Minibinder mutants against ADP-ribose pyrophosphatase

The target was ADP-ribose pyrophosphatase from Bacillota.

Target sequence: MDLKEKKLTSTSIYKGKIIDVYKDTVLLPNGKTSTRELIRHCKASCILAFLDNGKVLMERQYRYPYDEVIYEFPAGKVDKGEDPIDAAKRELEEETGYLAKQIECIGLMYPSCAYTDEIIYLYVAHDLVKTKQHLDENENVEVLEMSLQEVFQLIQKNQLKDAKSLCALQFYFTKTNQIKI

Starting binder: GRRRRRRLRRRLQAKFDAFAAVAEARLERLLERIRRIKERIERLEARADDGDGDDDDEAEIARLERMIKALWARTARIEAAMWQFQMAVAAV

Predicted complex (target, then binder):
């Protein structure tokens, strides 16, 4: 069965600073029409960054939609015309003050595939050099150095809820050691 | 019942603690090897920056980088094993 849908119309509902919202009509594989609500969003990069002592860089950040301070690995948007790997290096340094000399893409993920086209590229970084943190004026981030065992404890207690951080861990451990978690 | 389950949990926790101590010692040794290899790479890179490097140096750097990648993979396997054991203890 061909599962592809065909776009029939597209209406811009809202054009924001970060998101663009559309309401489309589509032709379904069964010949009927339906509505699709979607959010267009720029790409992002997320970095699992290892310090030389084996600890990883973790952040605490307030997430307005949840009214909650959460744990997450460093991450940020890819600027227009910027390669995701360059965004990963830049965002890691800006948020944490560490420049990664070794960085590798370990995959990508769709954070909310039902209504956004956002793609988050996932990286592992090693050989970090301390430089200088350059947070945005409206950006408040607490940087922590955590052992992987501490991170696993967060997962066990359902205290690491951020999807891209969980995906980065899963891809890293699947690709590097072939031991299922 | 409850007494038997508590005794099993305590015994598994003790086994995990012993496993973790050995695993942590192994991690420390692997991280020290990585650090030493990074220092060697830095010395070879300094030769190249000074114009003293050659093709043999580039090949050695590539070999050392592959070794570091393998050592990081070994640390990941140890960390995953500790996590799996810890989940087994929590399930009791």

All structures and changes in binding were computed predictions, not measurements.

1. W72Y/R77Q/W83M/Q84Y greatly reduced predicted binding relative to the starting binder, which remained the parent. In the parent, W72 lay against target F50, G54 and H126, R77 against target N177, and W83 against target F152 and Q156, while Q84 grazed target I179 and K180. The mutant could not be placed reliably. Shrinking the tryptophans may have cost nonpolar packing, but no replacement was tested alone.

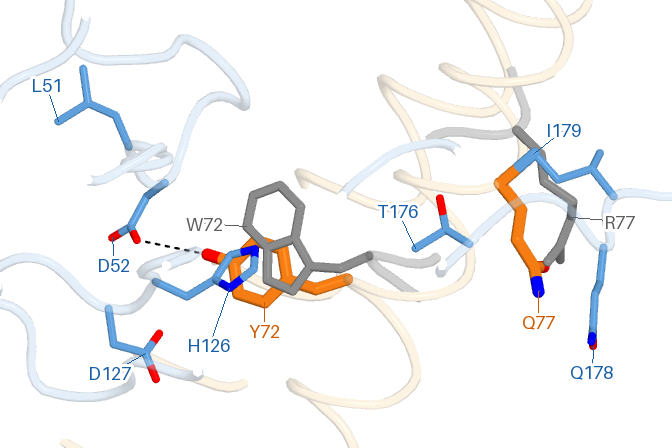
W72Y and R77Q near target H126, D127 and T176, with old side chains gray, new ones orange and target residues blue. In every panel, a dashed line is a polar contact in that particular model; the discussion ignores those that don't recur across predictions.

2. With A73L/M82F/W83R/M87F, predicted binding was sharply reduced. Along the parent's second helix, A73 had met target T176, M82 target Q149, and W83 target F152 and Q156; M87 had no consistent partner. The mutant's position on the target was uncertain. Putting a charge where tryptophan had covered a phenylalanine was one plausible cause.

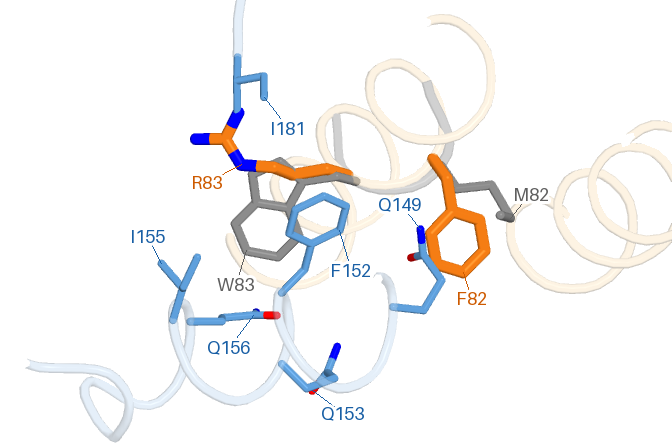
W83R and M82F, overlaid on the parent's pose, near target Q149, F152 and Q156.

3. L31H left predicted binding about the same and was not kept. Like leucine, histidine at this first-helix position rested on target N53 and G54, and it added a hydrogen bond to the N53 backbone. The binder shifted: K38 gained a hydrogen bond to the target L128 backbone but lost its salt bridge with target D127. These and other exchanges apparently balanced out.

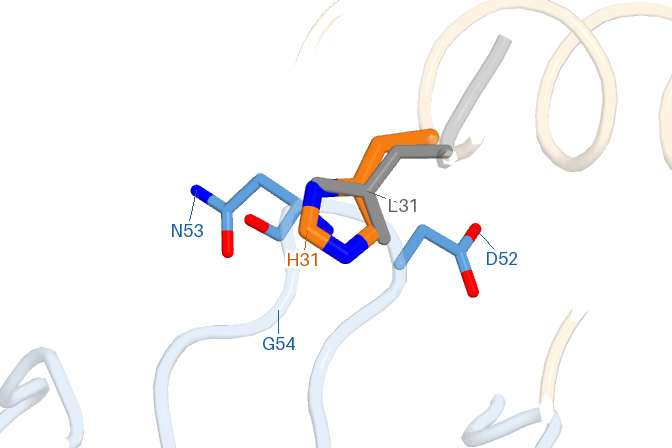
L31H beside target D52, N53 and G54.

4. Predicted binding was strongly reduced by A76M/R77H. The parent's A76 had sat against target Y172 and F173, with a backbone hydrogen bond to target N177, which R77 also touched. No dependable arrangement emerged for the mutant. Methionine may have been too large for the space beside the aromatic rings, although its effect could not be separated from that of R77H.

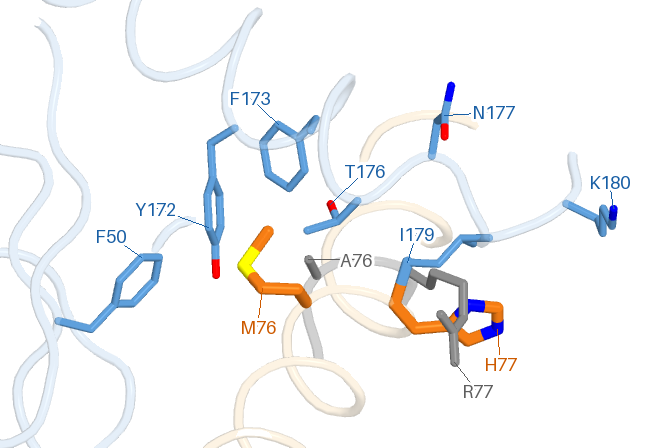
A76M and R77H near target Y172, F173 and N177.

5. I34V/V89I greatly reduced predicted binding, and the mutant had no well-defined placement. Neither I34 in the binder's first helix nor V89 in its second had made steady contact with the target, so the contacts did not explain the loss.

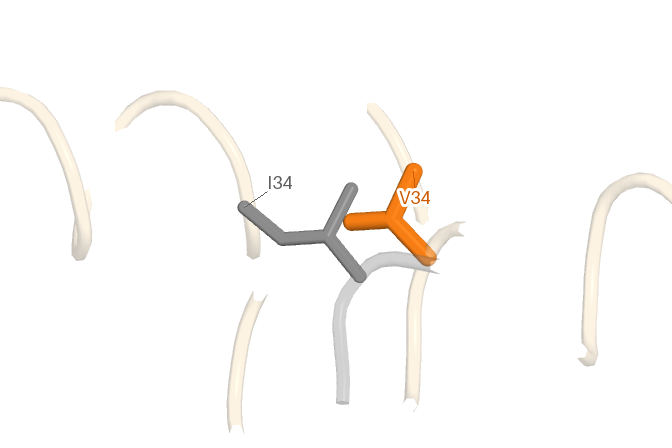
I34V, with no target residue near enough to be drawn.

6. K38R/I41R/D52E/E79D improved predicted binding and became the parent. R38 retained the lysine's salt bridges with target D52 and D127 and added a hydrogen bond to the target L128 backbone. Where I41 had lacked a partner, R41 paired with target D127, though near the like charge of target K101. Binder loop residue 52 stayed out of the interface. D79 still touched target L148 but hydrogen-bonded to target Y172 instead of Q149. The binder also shifted, bringing R35 and W72 onto target D52 and taking R77 and M82 out of contact. Extra positive charge beside the target's aspartates may have helped, but no single replacement could be credited.

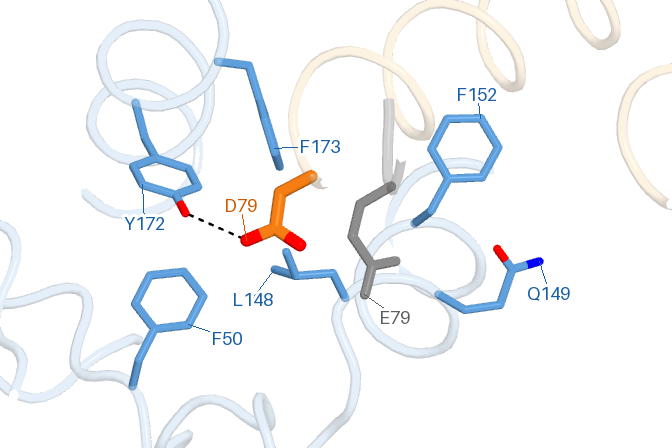
E79D among target L148, Q149 and Y172.

7. I68F reduced predicted binding. Both side chains lay against target D127 from the second helix, but in the mutant R38 lost its salt bridge to that aspartate and R35 lost its hydrogen bond to the target D52 backbone. The bulkier ring seemed to disturb the neighboring polar contacts without finding a new partner.

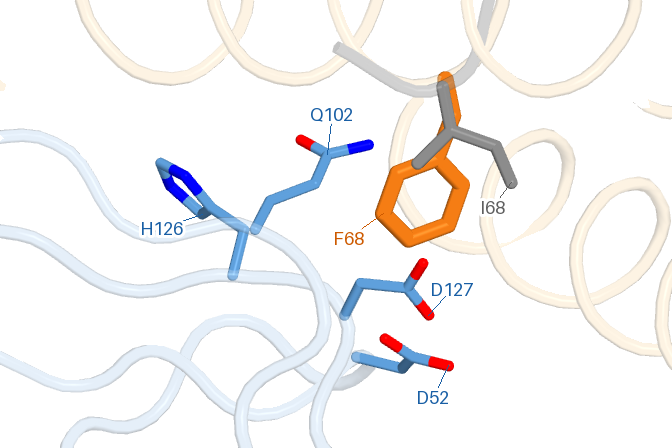
I68F near target Q102, H126 and D127.

8. For R35D/D79F, predicted binding was essentially unchanged, and the parent stood. R35 had touched target D52 and hydrogen-bonded to its backbone, whereas D35 put a like charge beside it. F79 gave up the hydrogen bond to target Y172 but spread across target F50, G54 and L148. Better nonpolar packing may have offset the repulsion, or both replacements may have mattered little.

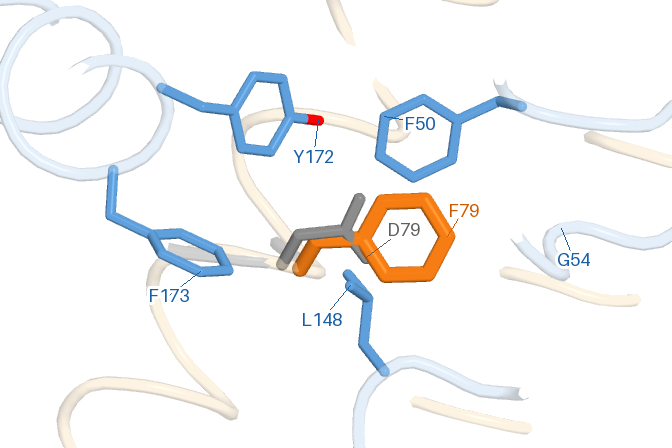
D79F beside target F50, G54, L148 and Y172.

9. E45S/R77K made no appreciable difference to predicted binding and was not carried forward. Serine removed the salt bridge from first-helix E45 to target K101, while K77 only brushed target N177, where R77 had no steady contact. The K101 pairing therefore looked dispensable, as salt bridges exposed to water often are.

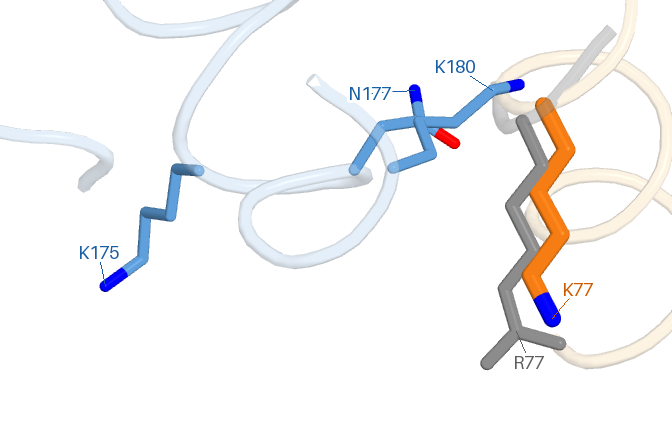
R77K near target K175, N177 and K180.

10. Predicted binding improved with A76G/F85M, which became the parent. A76 had rested on target Y172, and glycine scarcely reached it. Binder residue 85 had no regular target contact in either form. Elsewhere, W83 gained contact with target L169. Removing the methyl group may have let the second helix settle closer, consistent with the loss seen in the mutant carrying A76M, but an indirect effect of F85M was also possible.

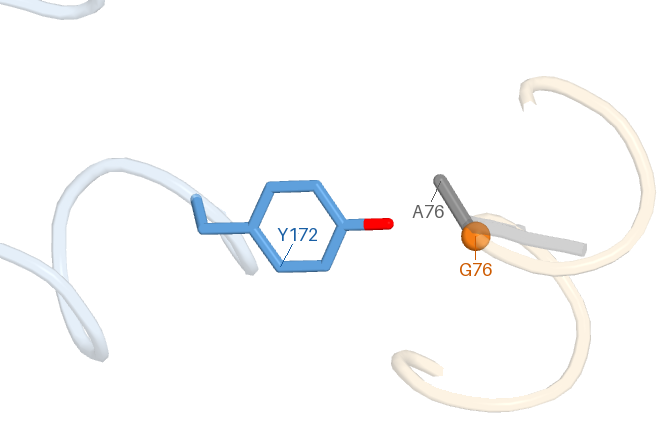
A76G beside target Y172.

11. R38L caused a large reduction in predicted binding, leaving no trustworthy model of the complex. The parent's arginine had formed salt bridges with target D52 and D127 and a hydrogen bond to the target L128 backbone. A leucine side chain can supply none of these. As a lone replacement, it gave good grounds to infer that this acidic site favored a positively charged hydrogen-bond donor.

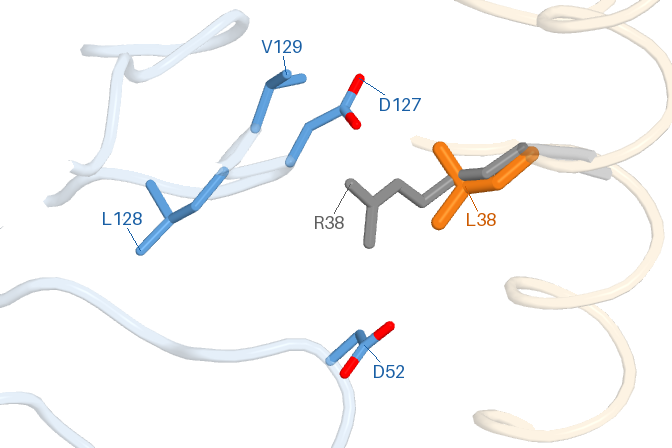
R38L, overlaid on the parent's pose, near target D52, D127 and L128.

12. R35Q/E45Q/I68L/D79E reduced predicted binding. Q35 lost the arginine's hydrogen bond to the target D52 backbone, and Q45 lost the salt bridge with target K101. L68 only skimmed target Q102 and D127, where isoleucine had sat against D127. E79 kept the contact with target L148, while binder E65 lost a backbone hydrogen bond with target Q102. Several small losses may have added up.

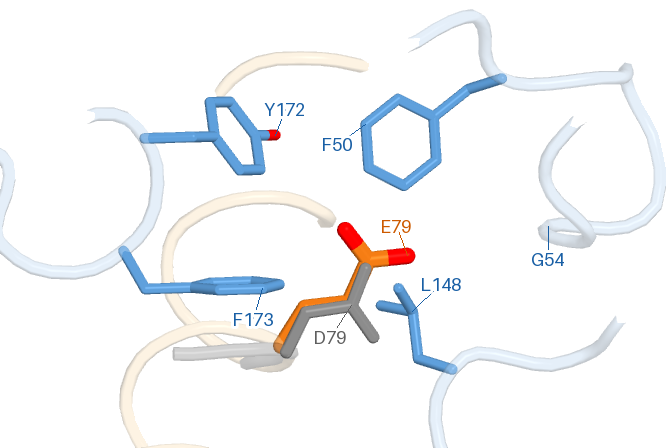
D79E near target F50, L148 and Y172.

13. With L31T/R35M/R41H/A90L, predicted binding was greatly reduced. T31 still touched target N53 but no longer G54, M35 touched target D52 without the backbone hydrogen bond, and H41 lost the salt bridge with target D127. Binder I68 and K69 also came away from target D127 and Q102, respectively. L90 made fuller contact with target Q156 than alanine had, but this and other gains apparently could not make up for the losses around the target's acidic loops.

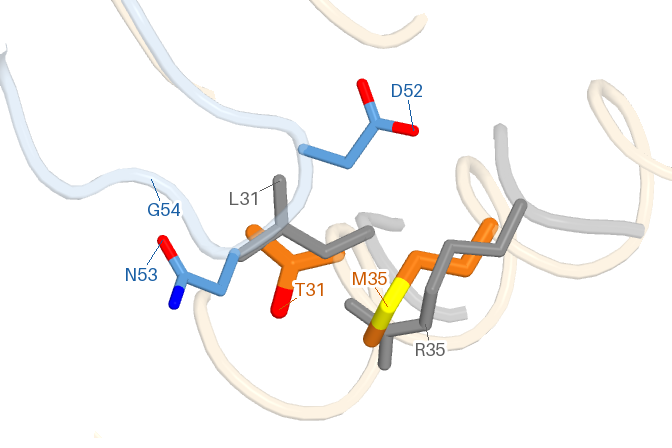
L31T and R35M beside target D52, N53 and G54.

14. R38K improved predicted binding and was carried forward, restoring the starting residue. Lysine kept the salt bridges with target D52 and D127 and the hydrogen bond to the L128 backbone, and it also lay against D52. Binder E65 lost its backbone hydrogen bond with target Q102. The smaller charged group may have fitted the site better, which suggested that the gain in mutant 6 had come from replacements other than K38R.

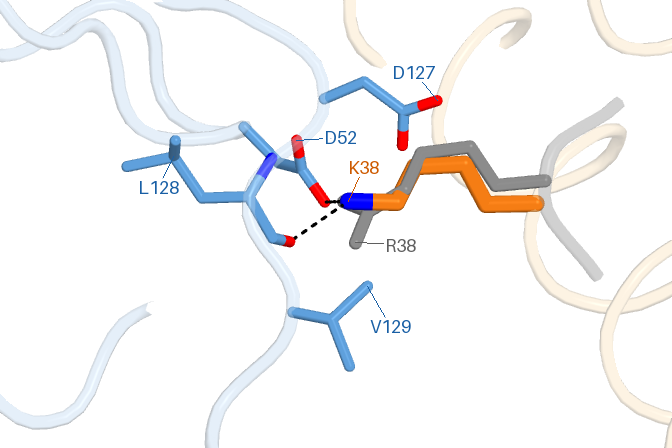
R38K among target D52, D127 and L128.

15. K38D/W83F severely reduced predicted binding, and the mutant had no reliable position on the target. Aspartate put a negative charge where K38 had paired with target D52 and D127. Phenylalanine offered a smaller ring where W83 had covered target L148, V151, F152, I155, L169 and F173. Given the R38L result, the charge reversal could have sufficed, so the cost of W83F remained unknown.

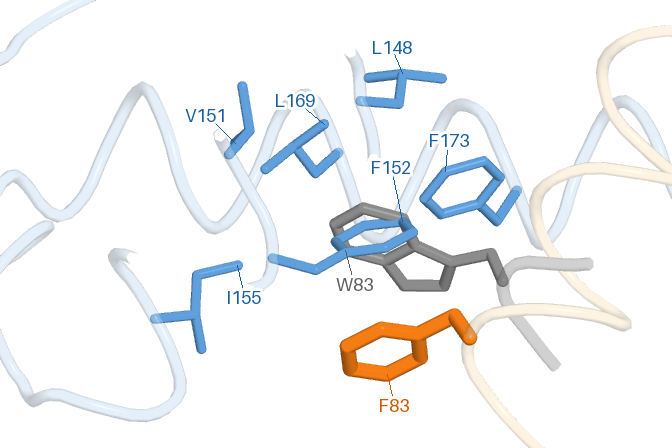
W83F among target L148, V151, F152, I155, L169 and F173.

16. Predicted binding was greatly reduced for L31E/R41V/E45F/W72T, with no convincing arrangement of the complex. In the parent, L31 had lain on target N53 and G54, R41 and E45 had paired with target D127 and K101, and W72 had covered target F50, L51, D52 and H126. Loss of the large ring, loss of the R41 charge and a new carboxylate near target D52 were all plausible contributors.

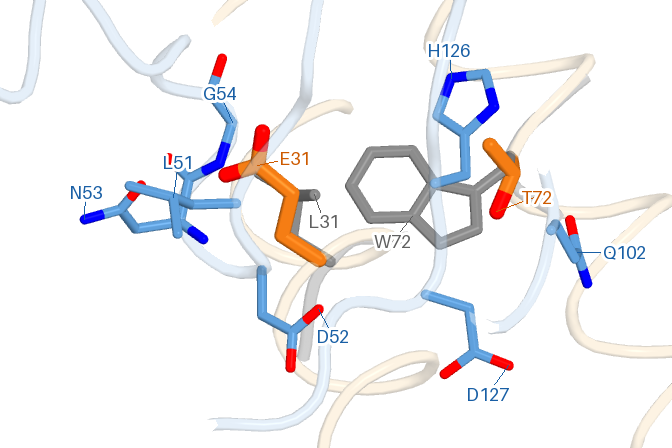
W72T and L31E, overlaid on the parent's pose, near target D52, N53, G54 and H126.

17. F16H/I68T/D79E/Q86R reduced predicted binding. Binder residue 16 stayed out of contact, and residue 79 still met target L148. R86 kept the glutamine's contact with target F152 and added packing and a hydrogen bond with target Q149. However, T68 hardly reached target D127, and K38 lost its salt bridge there. As with I68F, disruption around D127 was a plausible cause, although the other replacements could have contributed.

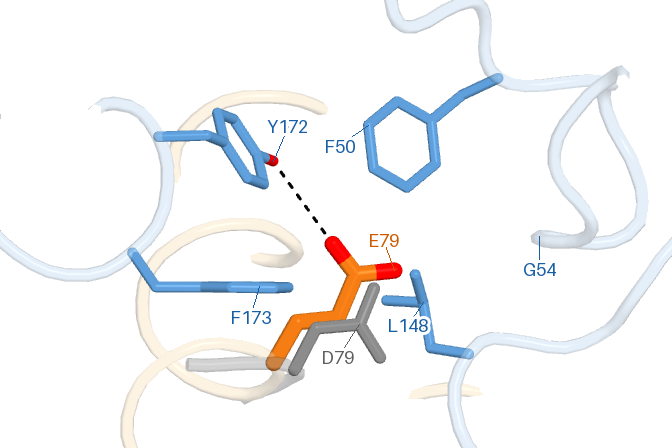
D79E beside target L148, Y172 and F173.

The best design was mutant 14, with predicted binding greatly improved over the start and a confidently modelled interface. Its net replacements were I41R/D52E/A76G/E79D/F85M.

Final binder: GRRRRRRLRRRLQAKFDAFAAVAEARLERLLERIRRIKERRERLEARADDGEGDDDDEAEIARLERMIKALWARTGRIDAAMWQMQMAVAAV

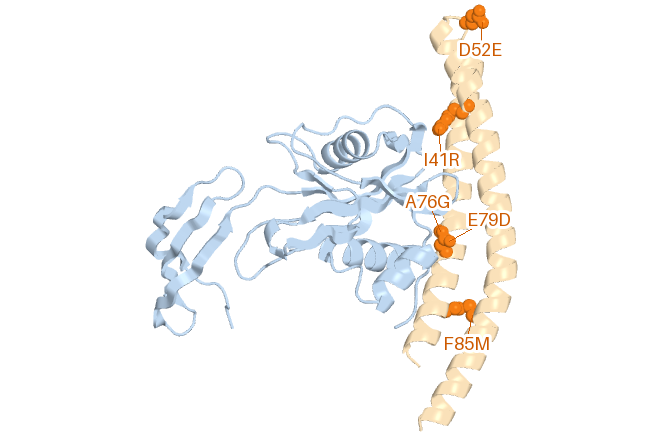
The final complex, with the target pale blue, the binder pale orange and side chains that differ from the start as orange spheres.

The predictions favored a binder that matched an acidic site and a nonpolar patch on this target. The acidic site, target loop residues D52 and D127, called for positive charge from the first helix. The evidence was clearest at binder position 38, where lysine did better than arginine and leucine did far worse. Binder R35 and R41 added polar contacts, while L31 and I68 packed alongside and W72 covered target F50, L51, D52 and H126. Every mutant that replaced I68 had reduced predicted binding.

The nonpolar patch around target L148, F152, L169 and F173 took binder W83, supported by D79, A80, Q86 and M87. Large aromatic side chains at binder positions 72 and 83 and a very small residue at 76 appeared favored, although these positions were only changed in combination with others. There was more latitude in histidine at 31 and, within paired replacements, in serine at 45, lysine at 77, aspartate at 35 and phenylalanine at 79.

The predictions argued against removing or reversing the charge at binder position 38 and against a bulky ring at 68. With less certainty, they also argued against replacing either tryptophan or adding bulk at 76. Positions outside the interface were not automatically safe to change, since even I34V/V89I greatly reduced predicted binding.